# Mutating a nanobody against a mannose-family PTS IIA component

The target is a IIA component of the mannose/fructose/sorbose family from Bacillota, part of the phosphotransferase system (PTS) that bacteria use to import and phosphorylate sugars. The site is mostly helical, with hydrophobic patches alongside polar and acidic side chains.

Target sequence: MLGIVIAAHGNLSEGFRSAAQVIFGFTDNMECVNLNLGDDVEALGSKINAAVDHVDQGDGVIVMTDLQNASPYNQSLLVTNQMEKERQDEVYVLSGLNMPMVLETINHQIIGTPFQEVADLVSYQGKEGVNIWHHSMNMADSYNDEIDF

Starting nanobody (VHH): QVQLVESGGGLVQAGGSLRLSCAASGFTLSDYITAWFRRAPGKEREFVAAIRSRGGTTYYTDSVKGRFTISRDHAKNTVSLQMNSLRPEDTAVYYCARGEPYILVVLPEYYDYWGQGTRVTVSA

Here is the predicted structure of the unmutated complex.
């Protein structure tokens, strides 16, 4: 089973898991790692490593982080670089986590998507899940059938 | 009213091809996941393929990957399933279904609207 780690600031990682449990009714093989105010950043790296080891069942691990170049992301890179080369190939680290990325990762975990494809597919869905709406963008739709456009 | 209407089923010999179509009305396909499920005699509905609302990401069950292609035509508000290299085990009633954008794509209980189905028979 694909392993999932969410490493983020505050209680954000647990918030993502909680929201996924509301939407899907479950989560599986998923660990949350928090960085709270006053936490030791090096201890964060140890927590991330322990989480990766806990969810690693031989099918690879996706580490999802909130902010590129922030401590959860950087510590995930450092921890992965300290692994044996064979294990490094079985870990992807993603940044800019949003709810579409969490849900898509669970979908790939359940359908059994080949590990080498998962990170790119999840990243793509994260970007595709971002949209802007303003009432002025729907003015034509209010007066016309959207199917014809 | 939300409706899904399948068409394009029929009898075909093994190795042949069919193209199924699902005409959607009452909603815009780009706002939802659309999927094909099938039910063989005496079996439960099983997932075949899905296409995501935005971006057009596609999902396939292992037994059809490389043989079936799901696609979408926004102008016609239709979803198609191109079925190539058909086998007798592909014989089933095929259903088009709609779900919210962020569901578990393989589970039929997450889909809120269903077509009536179209029969596909693949003879040996």

Numbering is sequential along each chain, with no antibody scheme applied. All structures and binding outcomes here are computer predictions, and none has been measured.

In the starting model, the binder's CDR2 meets target E104, Y124 and Q125, while CDR3 lies against target F24, F26, P100, L103, N107 and I111. Each step makes a mutation in the parent, meaning the best design so far, and is compared with it.

## Step 1: L104S

L104S in CDR3 is predicted to destabilize the complex severely, so the parent stays. The leucine rests against target F24, F26 and N107, whereas with serine the binder cannot be placed reliably at all. A small polar side chain probably cannot cover those two aromatic rings.

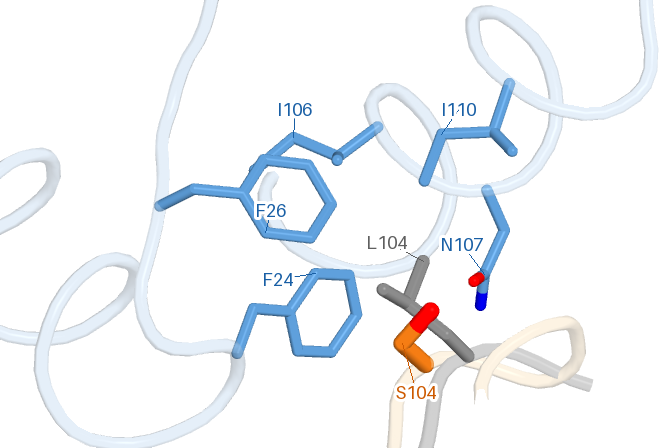
L104S with target F24, F26, I106, N107 and I110, showing the old side chain in gray, the new one in orange and target residues in blue. These views use one predicted model apiece and draw its polar contacts as dashes; some don't hold up in repeat predictions, and the text doesn't count them.

## Step 2: L29F

L29F in CDR1 ranks higher and is carried forward. Leucine has no consistent contact with the target, and phenylalanine only grazes target D148. The ring may help settle the loop, but the contacts do not explain the gain.

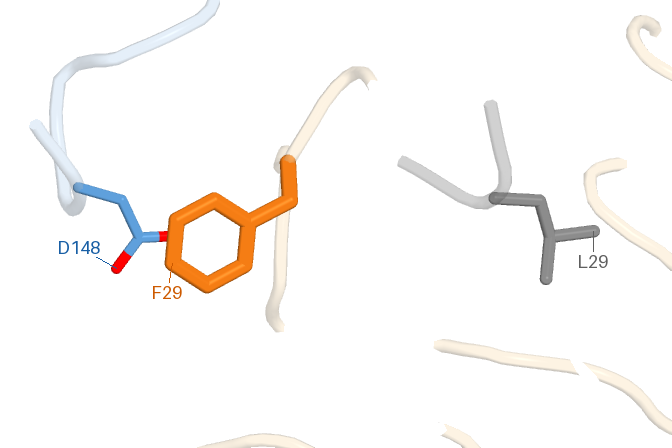
L29F near target D148, with the old binder superimposed on the new pose.

## Step 3: S30R

S30R, next door in CDR1, is expected to make little difference and is not kept. Serine has no lasting partner on the target, while arginine brushes target E146 and D148. The charges are complementary, but the contact seems too marginal to matter.

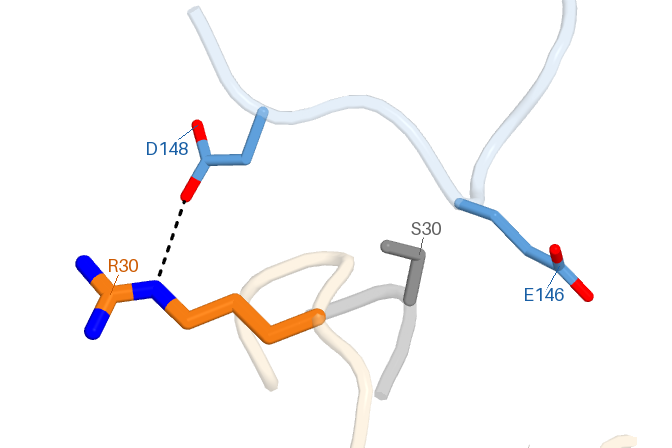
S30R near target E146 and D148, with the old binder superimposed on the new pose.

## Step 4: Y110N

Y110N in CDR3 is predicted to be helpful, and it joins L29F in the parent. Tyrosine hydrogen-bonds to the backbone of target F24, while asparagine makes no persistent target contact. Losing a bond does not account for an improvement, though the bulky ring may have cost more to accommodate than its bond returned.

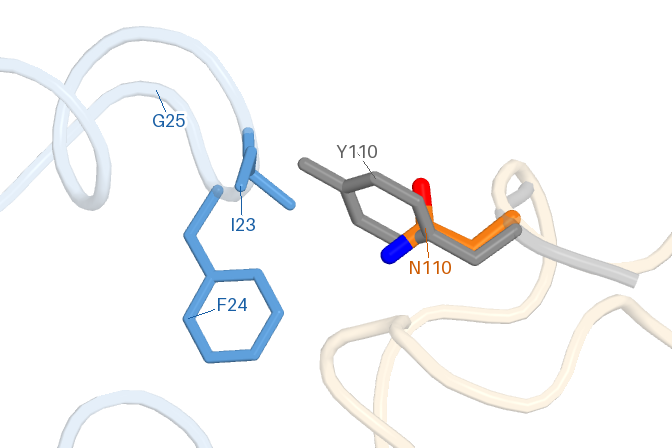
Y110N beside target I23, F24 and G25.

## Step 5: S30R

On the updated parent, S30R ranks about level and is set aside. Here it is serine that skims target E146, and arginine that lacks a regular contact. Nearby acidic residues do not guarantee a salt bridge.

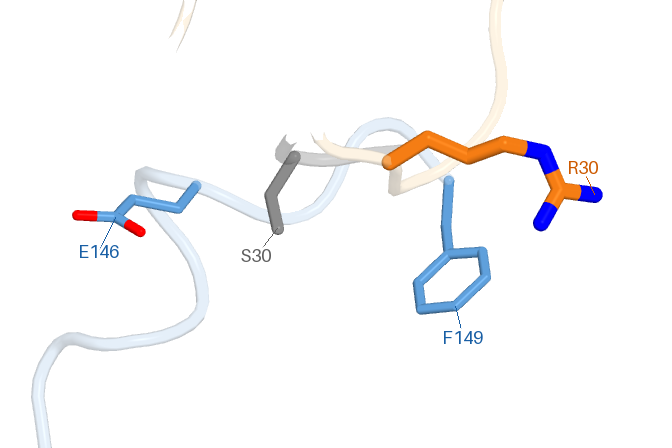
S30R with target E146 and F149.

## Step 6: L104I

With L104I in CDR3, the nanobody is predicted to bind better, and this becomes the parent. Leucine contacts target F24, F26, N107 and I110, whereas isoleucine keeps only the two phenylalanines. Together with the serine result, this suggests that the position needs hydrophobic bulk, and that fit matters more than reach. Isoleucine branches closer to the backbone, which might also steady the loop.

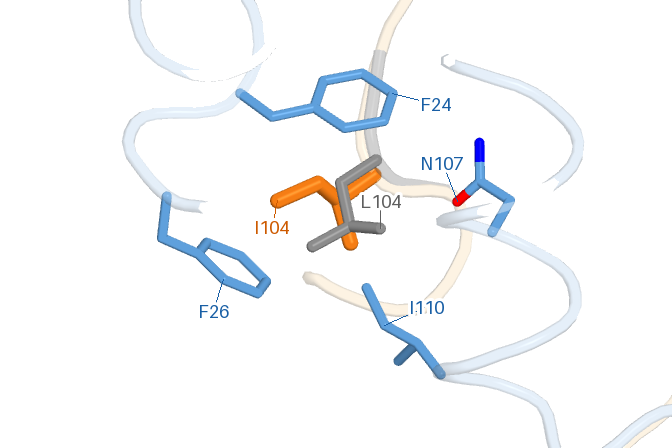
L104I among target F24, F26, N107 and I110.

## Step 7: R52Y

R52Y in CDR2 is expected to hurt badly and is dropped. Arginine forms a salt bridge with target E104 and leans on target Q125. Tyrosine still touches both and hydrogen-bonds to the glutamate, but it brings no positive charge.

Elsewhere, binder R54 loses its hydrogen bond to the backbone of target E128, and binder Y59 stops packing against target E104. The likely cause is the missing charge pair, together with a disturbance of the surrounding loop.

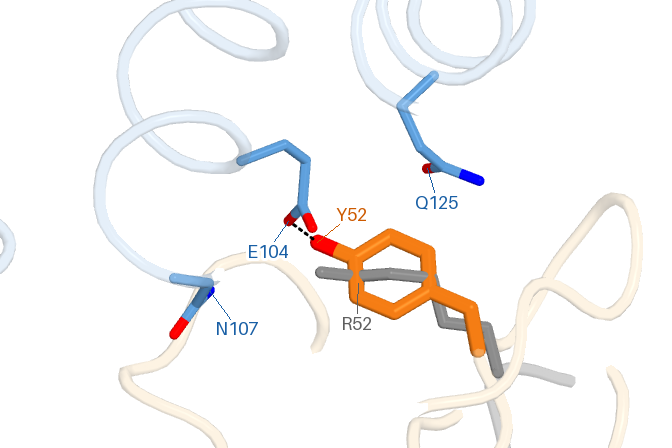
R52Y with target E104, N107 and Q125.

## Step 8: P101R

P101R in CDR3 is predicted to be harmless but no help, leaving the parent unchanged. Proline has no stable target contact, and arginine gains a hydrogen bond to target Q125. Binder R52 meanwhile loses its packing on that glutamine, so one contact may simply be replacing another.

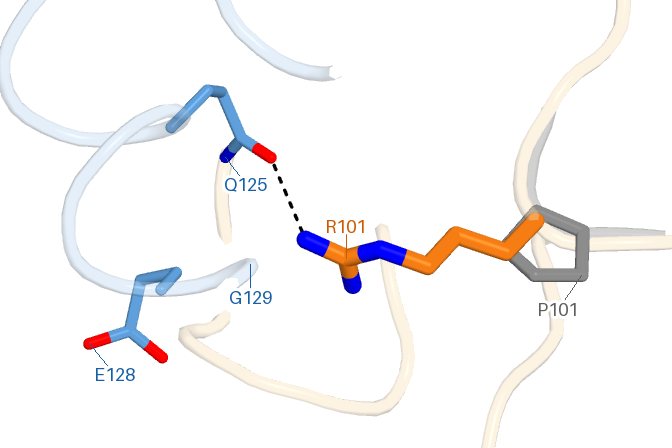
P101R near target Q125, E128 and G129.

## Step 9: G55R

G55R in CDR2 ranks lower, so glycine stays. The glycine backbone hydrogen-bonds to target Y124, and arginine trades that for packing and a salt bridge with target E128. Glycine may allow a close approach or a backbone shape that the new charge pair cannot make up for.

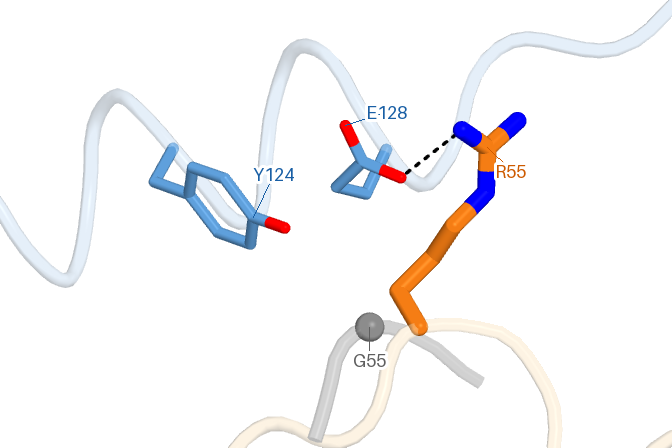
G55R with target Y124 and E128.

## Step 10: S30R

With L104I now in the parent, S30R is again predicted to be neutral and is left out. Serine holds no target contact, arginine lightly touches target I147 and D148, and binder R52 slips off target Q125. The partners of position 30 vary between models, which suggests a loose encounter with the target's C-terminal tail.

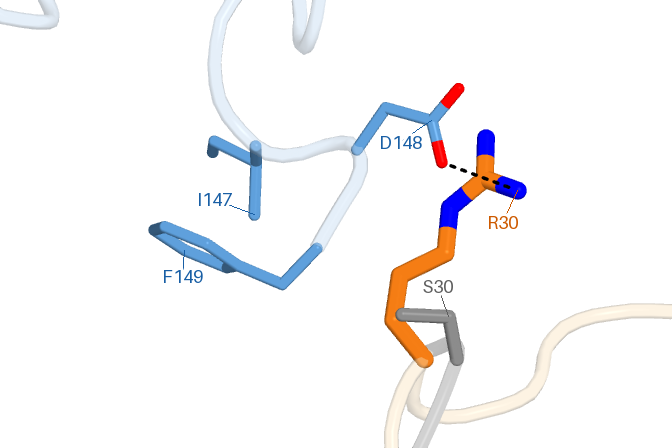
S30R near target I147, D148 and F149.

## Step 11: N110Q

N110Q in CDR3 leaves the ranking essentially unchanged, so asparagine remains. Neither amide engages the target consistently, and the packing of binder R52 on target Q125 disappears without evident cost. The extra methylene presumably has little to interact with.

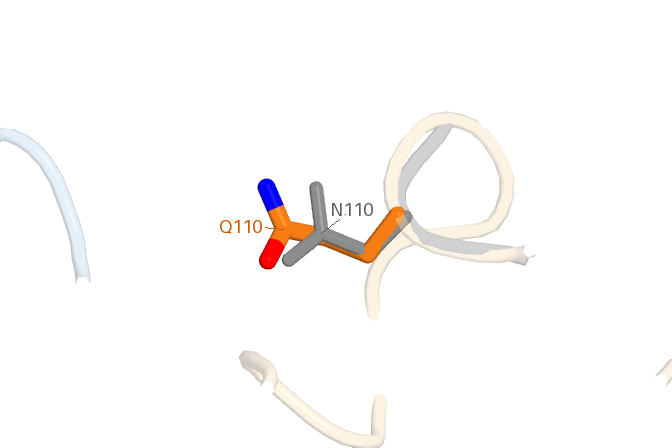
N110Q, with no target residue close enough to draw.

## Step 12: T57R

T57R in CDR2 is predicted to be very harmful and is discarded. Threonine hydrogen-bonds to target Q125, while arginine gives up that bond and lies against target L121. A long, charged side chain plausibly fits poorly where a short one already reaches the target.

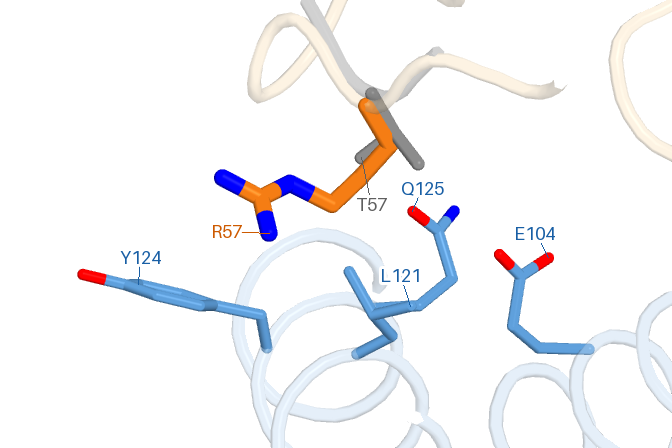
T57R with target E104, L121, Y124 and Q125.

## Step 13: I103M

The CDR3 mutant I103M is predicted to bind worse and is not adopted. Both residues make the same backbone hydrogen bond to target N107. Binder R52 loses its packing on target Q125, but that also happens in neutral steps, so the contacts leave this result unexplained. Flexible methionine may support the loop less well than isoleucine.

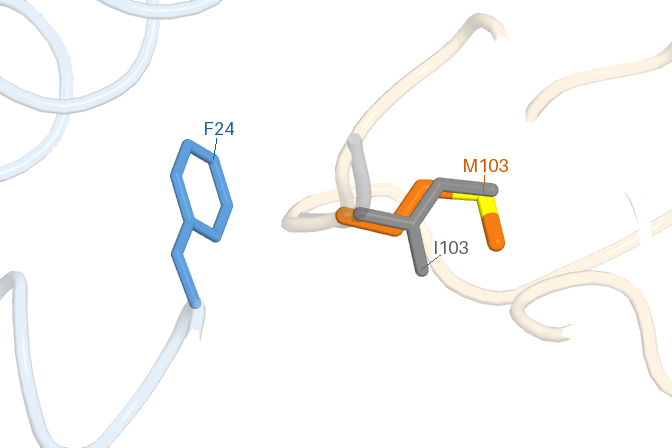
I103M beside target F24.

## Step 14: R54H

R54H in CDR2 is expected neither to help nor to hurt, and the parent keeps arginine. Both residues hydrogen-bond to the backbone of target E128. Histidine adds packing and further hydrogen bonding with that glutamate, while binder R52 loses its contact with target Q125. The added interactions apparently bring no net benefit.

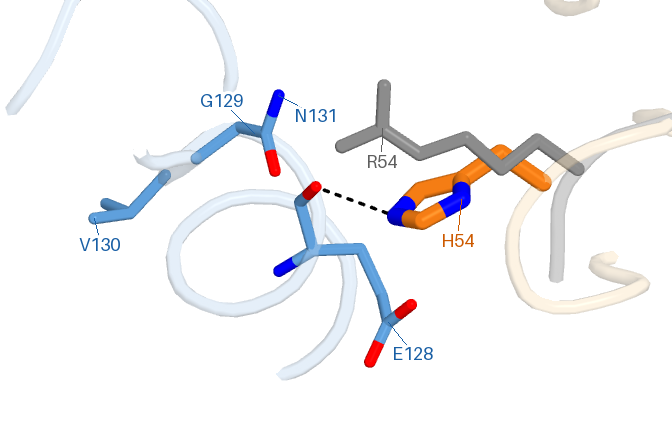
R54H with target E128, G129, V130 and N131.

## Step 15: Y59F

Y59F in CDR2 ranks alongside the parent and does not replace it. Phenylalanine preserves the packing against target E104, H108 and I111 but cannot hydrogen-bond to the glutamate, which suggests the hydroxyl is dispensable. The bond from binder T57 to target Q125 also vanishes, hinting that the T57R penalty reflects arginine's bulk or charge more than the lost bond.

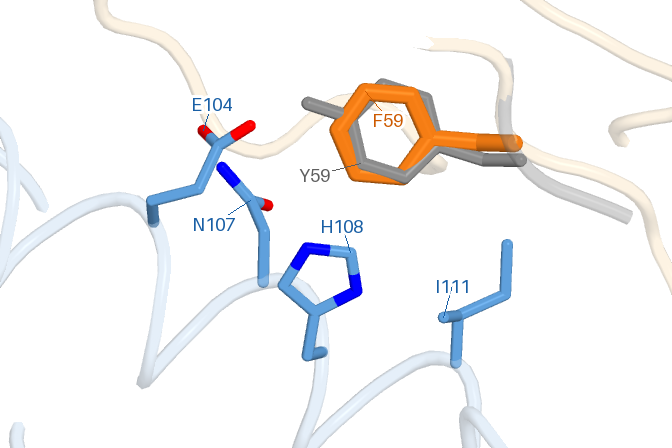
Y59F among target E104, N107, H108 and I111.

## The resulting design: L29F, L104I and Y110N

The best design overall is the one from step 6: QVQLVESGGGLVQAGGSLRLSCAASGFTFSDYITAWFRRAPGKEREFVAAIRSRGGTTYYTDSVKGRFTISRDHAKNTVSLQMNSLRPEDTAVYYCARGEPYIIVVLPENYDYWGQGTRVTVSA

It ranks far higher than the starting nanobody, and its interface is modelled with moderate confidence. It also shows contacts absent at the start, including binder R54 with the backbone of target E128 and a salt bridge from framework K65 to target E117. Neither can be assigned to a particular mutation.

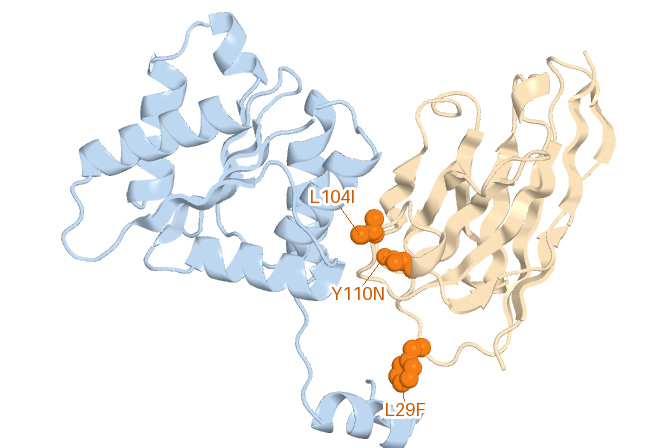
The final complex, with the target in pale blue, the binder in pale orange and the L29F, L104I and Y110N side chains as orange spheres.

## What this target wants from a binder

The predictions favor a hydrophobic CDR3. Binder position 104 covers target F24 and F26, with isoleucine preferred to leucine. Binder I103 and V105 offer backbone hydrogen bonds to target N107, and isoleucine outranks methionine at 103. Binder Y102 covers target P100 and L103, and binder V106 meets target I111, though neither position is varied here.

In CDR2, the models favor positively charged R52 opposite target E104, glycine at 55 beside target Y124, and compact threonine at 57 near target Q125. Either tyrosine or phenylalanine serves at binder position 59, and either arginine or histidine at 54. Away from the main contacts, they prefer phenylalanine at binder position 29 and an amide over tyrosine at 110, for reasons that remain unclear.

The changes to avoid in the binder are serine at 104, tyrosine at 52, methionine at 103, and arginine at 55 or 57. Although the target offers several acidic residues, none of the added arginines improves predicted binding, even when one forms a new salt bridge.